# Fitting a minibinder to nitrogen regulatory protein P-II

The surface that this binder covered on nitrogen regulatory protein P-II had two main parts: a largely nonpolar stretch of tyrosine, valine, phenylalanine and leucine, and a patch where proline and phenylalanine lay among charged side chains.

The target sequence: MKKIEAIIKPFKLDEVKEALQAAGLQGITVTEAKGFGRQKGHTELYRGAEYVVDFLPKVKIEIVLADESVDRAVEAIRKAAQTGRIGDGKIFVSNVEGAIRIRTGETGLDAI

An 83-residue minibinder met that surface with its first two helices and the loop between them.

The starting sequence: GYLSVEVIEELLYRLMRAMMEQVDEEMEDAFIEFAKEIIEKGGKITAEEVKKRFYARFGDYIKKFSEKVRKKLEEVFEEFINQ

Computed backbone of the complex, before any changes:
Amino acid sequence: MKKIEAIIKPFKLDEVKEALQAAGLQGITVTEAKGFGRQKGHTELYRGAEYVVDFLPKVKIEIVLADESVDRAVEAIRKAAQTGRIGDGKIFVSNVEGAIRIRTGETGLDAI
Amino acid sequence: GYLSVEVIEELLYRLMRAMMEQVDEEMEDAFIEFAKEIIEKGGKITAEEVKKRFYARFGDYIKKFSEKVRKKLEEVFEEFINQ
């Protein structure tokens, strides 16, 4: 099992949700994320577009899926979220050692 | 009073958060340019002046927003004006 975490522009959320649904992928979790545009005393005199984009709100999408579905999910997210401008975000893929459905006690792939 | 850079950043974050469901790519680009301008005026601009400039710059976009989003934008500005 793998977990995909995608940090994307908020106005791309609906398009990403649609692309994942069209790819037959379900069980996404969506959270709002606040950016990290760190201001230091020495650099406060100028703020460029990258600085602004870094602190504006982002959306995080999480999905846990079987290993064989990872490439399909990553491509669907990347294409749907892409604008070609700064701040398009990133996709992280990590291992998931276990999953447990709280309602039933089902484990592993049966829990997702 | 005059807003510090940190308060301006929080105001700009709150504005984008309020409207993020209805902002498109063109408006995001314009908002980034607006944000750069306001940040440069840290310590020299009031929340009232930021509000005036925001509605002047984005009036055509805001007319297309839902009433819910327009209300949220007003609420954000009132919080910063009435501190």

All structures and outcomes here came from computational prediction, and none was tested in the laboratory. Each mutant was made from the running best and compared with it, and every swap was in the binder.

## Aspartate in place of Glu28, asparagine in place of Asp29

These second-helix swaps were computed to be favorable, and both were kept. The shorter Asp28 preserved the salt bridge to target Lys9 and the contact with target Phe11. Asn29 still touched target Arg85 but lost the salt bridge. The contacts did not explain the gain.

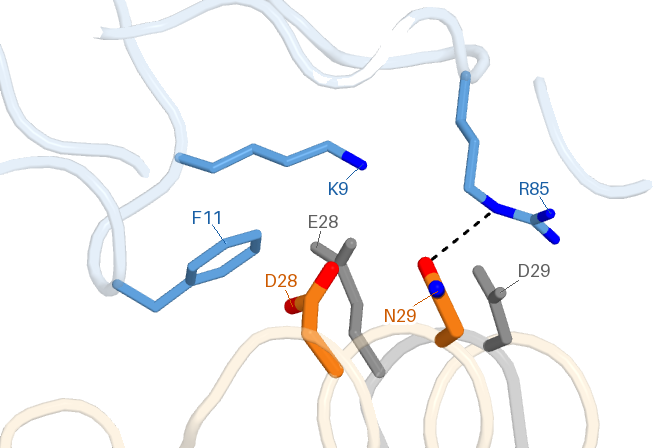
Aspartate in place of Glu28 and asparagine in place of Asp29, with old side chains gray, new ones orange, and target Lys9, Phe11 and Arg85 blue. Throughout, dashed lines are the polar contacts of just the one model drawn; the description keeps to bonds found in a majority of the models.

## Phenylalanine in place of Glu25, aspartate in place of Glu33

The computed effect was unfavorable, so the pair was dropped. On the second helix, Phe25 touched target Phe11 and Thr83, as glutamate had, and also reached Arg85. Position 33 had no steady target contact either way. The ring may have fitted poorly, or aspartate may have weakened the helix.

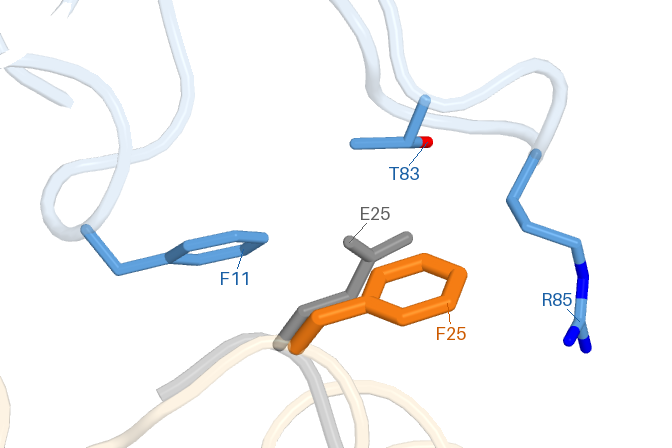
Phenylalanine in place of Glu25, with target Phe11, Thr83 and Arg85.

## Valine in place of Lys36

This single swap, computed to be favorable, joined the running best. Lysine had lain against target Gly48, Ala49 and Val52, and valine gave up only Ala49. A compact, uncharged side chain may have better suited this nonpolar spot opposite the second helix.

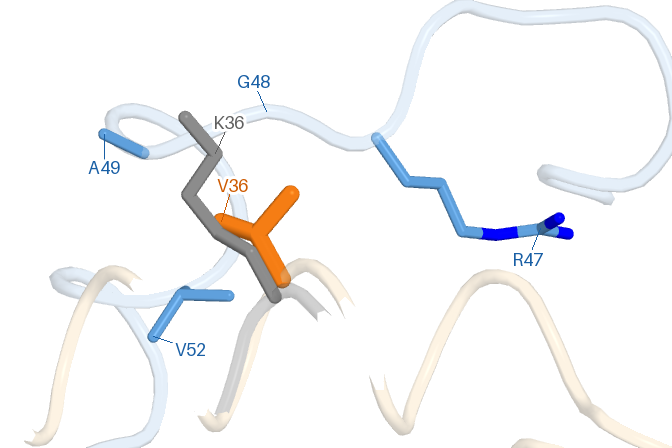
Valine in place of Lys36, with target Gly48, Ala49 and Val52.

## Aspartate in place of Asn29, leucine in place of Ile39

This mutant was computed to be neutral and was set aside. Asp29 recovered its salt bridge to target Arg85, while Leu39, farther along the helix, kept target Tyr51 and Phe55 but lost Arg47. Either the bridge mattered little or the changes offset each other.

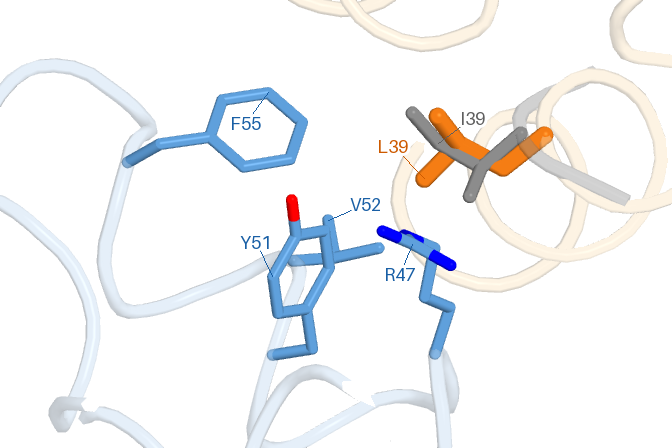
Leucine in place of Ile39, with target Arg47, Tyr51 and Phe55.

## Arginine in place of Ile39

Arginine was computed to be unfavorable, and isoleucine stayed. Ile39 had rested against target Arg47, Tyr51 and Phe55, whereas arginine only grazed Tyr51, Val52 and Phe55. Binder Glu9 also lost its hydrogen bond to target Tyr51. The aromatic rings probably preferred a nonpolar neighbor.

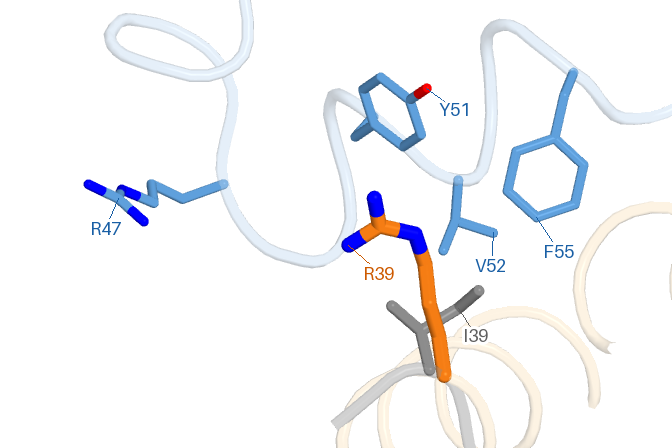
Arginine in place of Ile39, with target Arg47, Tyr51, Val52 and Phe55.

## Tryptophan in place of Met20

The computed outcome was essentially unchanged, so methionine remained in the loop. Tryptophan kept the contacts with target Pro10 and Glu32 and added Pro57 and Val59. Touching more of the target did not by itself improve the design.

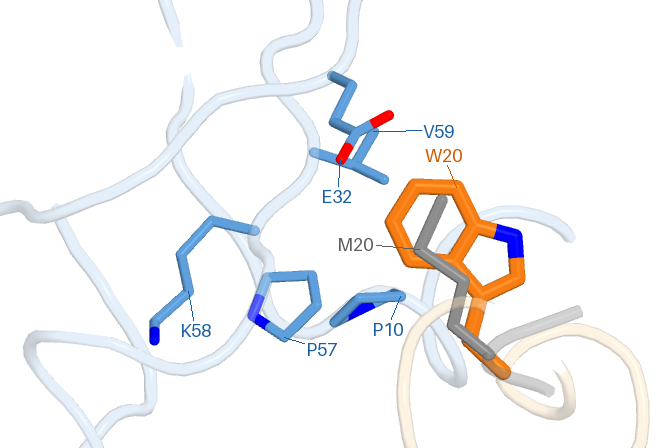
Tryptophan in place of Met20, with target Pro10, Glu32, Pro57 and Val59.

## Tryptophan in place of Glu10, leucine in place of Val36

Together these were computed to be strongly unfavorable, and neither was kept. On the first helix, Trp10 touched target Lys34 but could not replace glutamate's salt bridge. Leu36 met target Gly48 and Val52, as valine had. The lost charge pair seemed the likelier cause, though neither swap was tried alone.

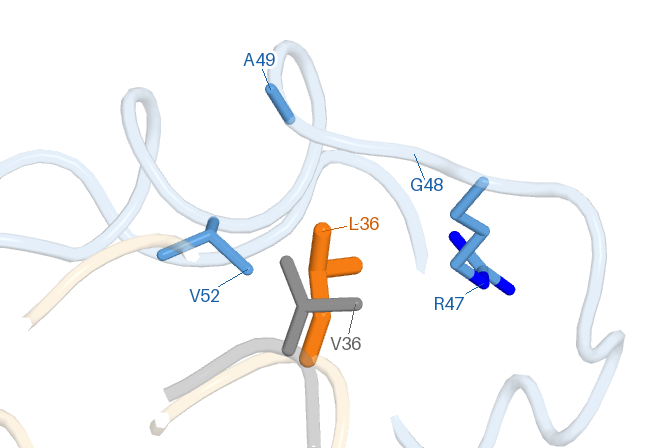
Leucine in place of Val36, with target Gly48 and Val52.

## Leucine in place of Ile32, aspartate in place of Ile39

This second-helix pair was computed to be unfavorable and was discarded. Leu32 retained target Ala49 and Val53 and added Val52. Asp39 formed a salt bridge with target Arg47 but left Tyr51 and Phe55. As with arginine, a charge at position 39 may have cost useful aromatic contact.

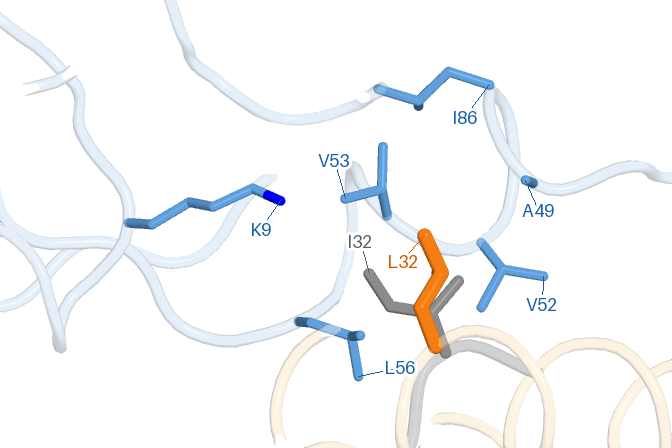
Leucine in place of Ile32, with target Ala49, Val52 and Val53.

## Leucine in place of Glu9, lysine in place of Val36

A strongly unfavorable computed result ruled this mutant out. Leu9, on the first helix, stayed against target Tyr51 and Phe55 but lost the hydrogen bond to Tyr51. Lys36 traded target Gly48 and Val52 for Ala49, and binder Leu12, Ile32 and Ala35 also lost contacts. Undoing the earlier valine gain probably hurt, and the missing hydrogen bond may have added to it.

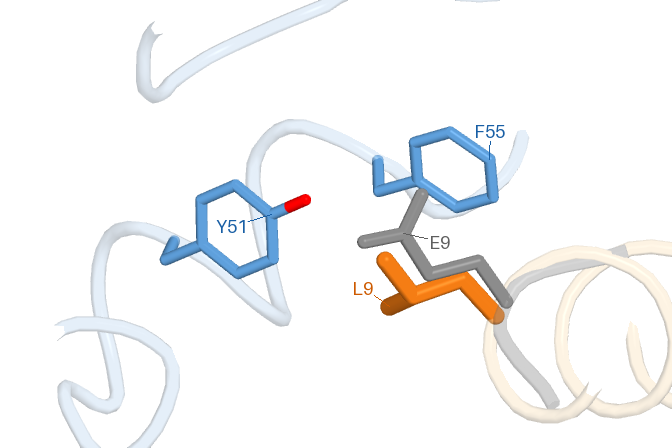
Leucine in place of Glu9, with target Tyr51 and Phe55.

## Tyrosine in place of Glu21, leucine in place of Glu25

Computed to be favorable, this mutant became the running best. Glu21, in the loop, had made no steady target contact. Tyrosine lay against target Pro10, Leu13 and Val59 and hydrogen-bonded to Glu32, a setting suited to a ring with a polar tip. Leu25 kept glutamate's contacts with target Phe11 and Thr83. Nearby, binder Met20 gained a backbone-to-backbone hydrogen bond with target Phe11, which binder Val23 now touched too.

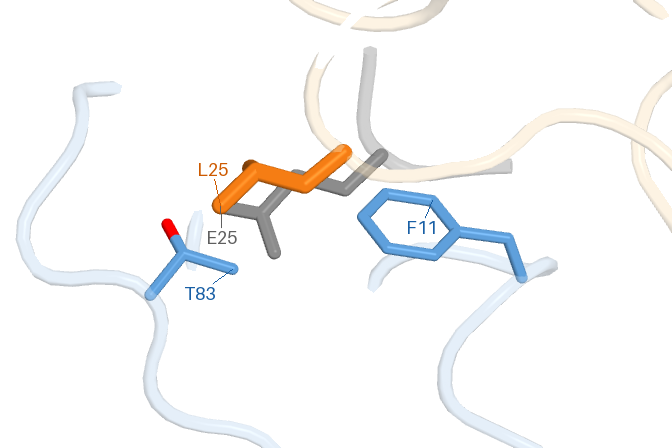
Leucine in place of Glu25, with target Phe11 and Thr83.

## Lysine in place of Arg17, leucine in place of Ile39

These swaps were computed to make little difference and were not adopted. Lys17, on the first helix, maintained the salt bridge to target Glu32. Leu39 held target Tyr51 and Phe55 while exchanging Arg47 for Tyr46. Each apparently preserved the chemistry its position needed.

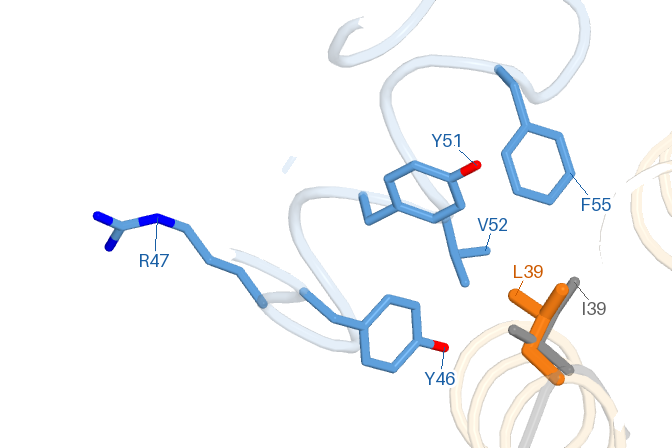
Leucine in place of Ile39, with target Tyr46, Arg47, Tyr51 and Phe55.

## Alanine in place of Val36

Alanine was computed to be neutral, and valine stayed. The smaller side chain lost target Gly48 and only brushed Arg47 and Val52. Valine's earlier benefit may therefore have owed more to removing lysine than to its own contacts.

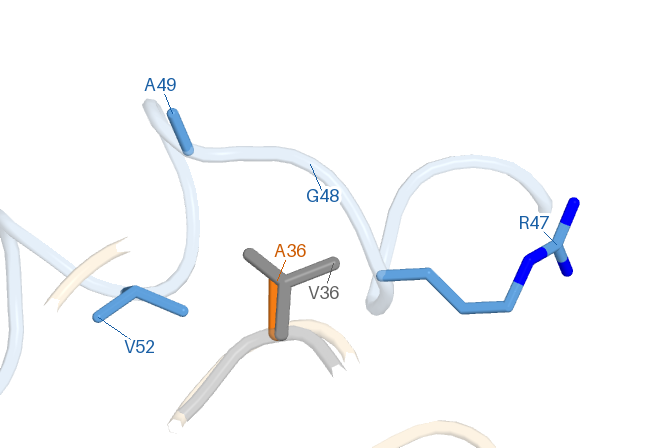
Alanine in place of Val36, with target Arg47, Gly48 and Val52.

## Glutamate in place of Leu25, leucine in place of Ile39

With a neutral computed outcome, the running best stood. Glu25 touched target Phe11 and Thr83 just as leucine had, and Leu39 again kept target Tyr51 and Phe55 without Arg47. That glutamate could return suggested that Tyr21 had supplied most of the earlier pair's gain, although the accompanying swap left some doubt.

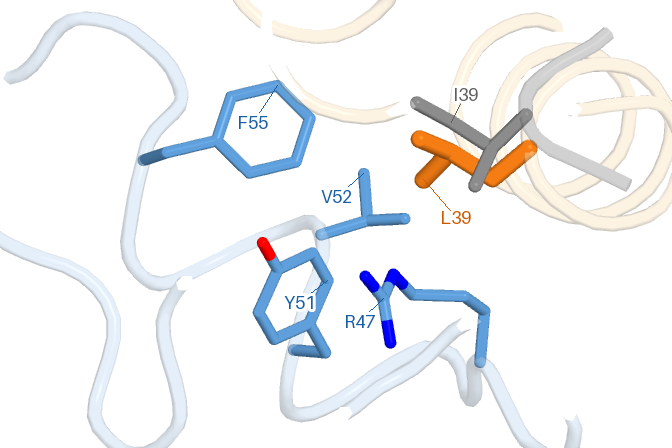
Leucine in place of Ile39, with target Arg47, Tyr51, Val52 and Phe55.

## Valine in place of Ile32

This swap was computed to be neither favorable nor unfavorable, so isoleucine remained. Valine reached the same target residues, Ala49, Val52 and Val53, and isoleucine's extra carbon seemed dispensable.

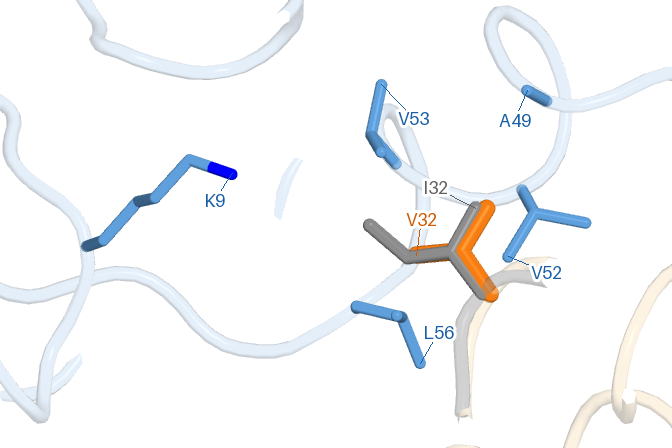
Valine in place of Ile32, with target Ala49, Val52 and Val53.

## Phenylalanine in place of Asp28, tyrosine in place of Ala35

The pair was computed to be highly unfavorable and was dropped. The mutant could not be placed reliably on the target, leaving no new contacts to interpret. Asp28 had paired with target Lys9, and Ala35 had sat against target Val52. Losing the charge or crowding this face of the second helix could have been responsible.

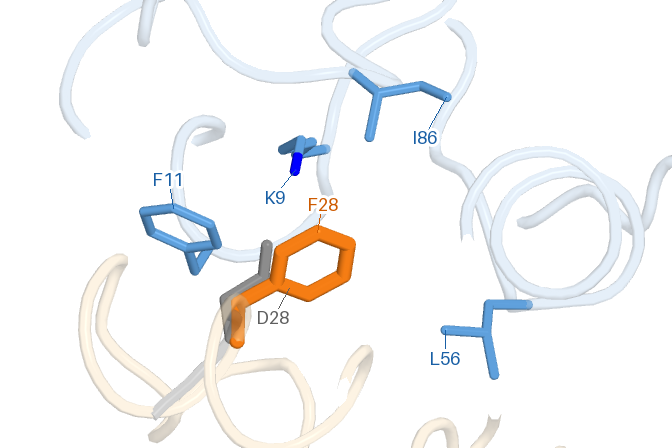
Phenylalanine in place of Asp28, overlaid on the earlier design's pose, with target Lys9, Phe11, Leu56 and Ile86.

## Leucine in place of Arg17, alanine in place of Val23

Here the computed effect was sharply unfavorable, and neither swap was carried forward. Leu17 touched target Pro57 but gave up the salt bridge to Glu32, while Ala23 scarcely reached target Phe11, valine's partner. Binder Glu10 also lost its bridge to target Lys34. Any of these losses could have contributed.

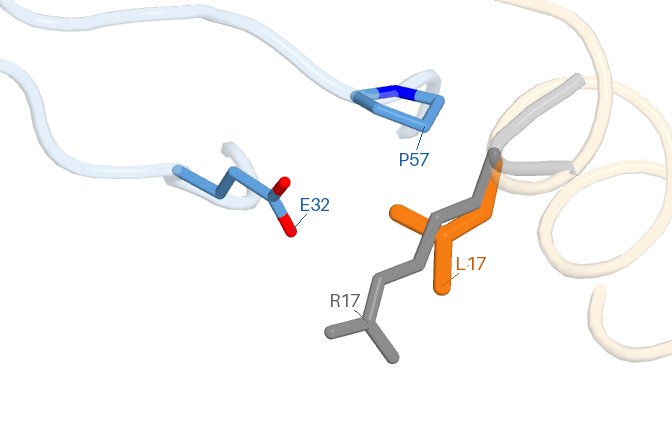
Leucine in place of Arg17, with target Glu32 and Pro57.

## Lysine in place of Val23

On its own, this loop swap was computed to be strongly unfavorable, so valine stayed. Lysine made only glancing contact with target Phe11, and binder Tyr21 lost its hydrogen bond to target Glu32. By resting against that phenylalanine, valine had probably helped to seat the loop.

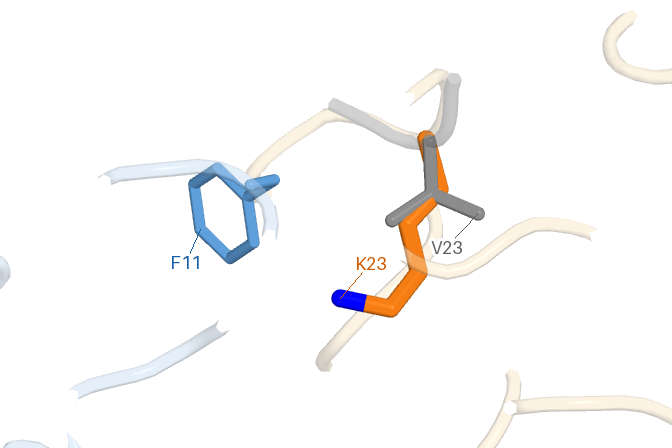
Lysine in place of Val23, with target Phe11.

## What this target wanted from a binder

The overall best was the mutant that introduced Tyr21 and Leu25, carrying Asp28, Asn29 and Val36 from earlier. It was computed to be far more favorable than the start, with a confidently predicted interface.

The final sequence: GYLSVEVIEELLYRLMRAMMYQVDLEMDNAFIEFAVEIIEKGGKITAEEVKKRFYARFGDYIKKFSEKVRKKLEEVFEEFINQ

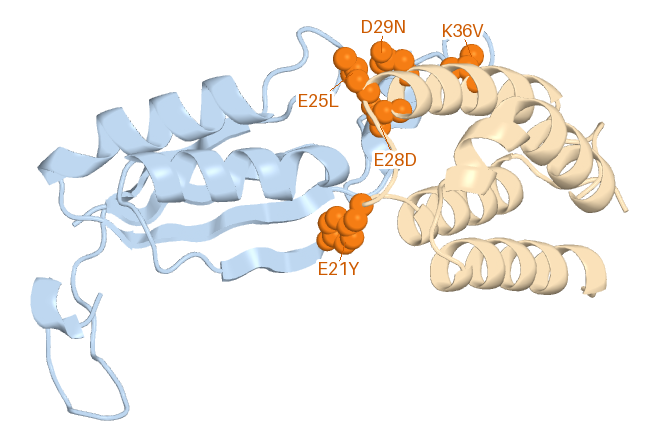
The final complex, with the target pale blue, the binder pale orange, and side chains that differ from the start as orange spheres.

On the binder's first helix, the predictions favored keeping polar partners: Glu9 for target Tyr51, Glu10 for target Lys34, and arginine or lysine at 17 for target Glu32, although all that evidence came from paired swaps. In the loop, they favored Val23 against target Phe11 and, by inference, Tyr21 against target Pro10, Leu13 and Val59. Position 20 accepted methionine or tryptophan.

On the second helix, the favored designs had an acid at 28 for target Lys9 and modest nonpolar side chains farther along: isoleucine or valine at 32, alanine at 35, valine or alanine at 36, and isoleucine or leucine at 39 against target Tyr51 and Phe55. The predictions argued against lysine at 23 or 36, a charge at 39, and aromatic rings at 28 and 35 together.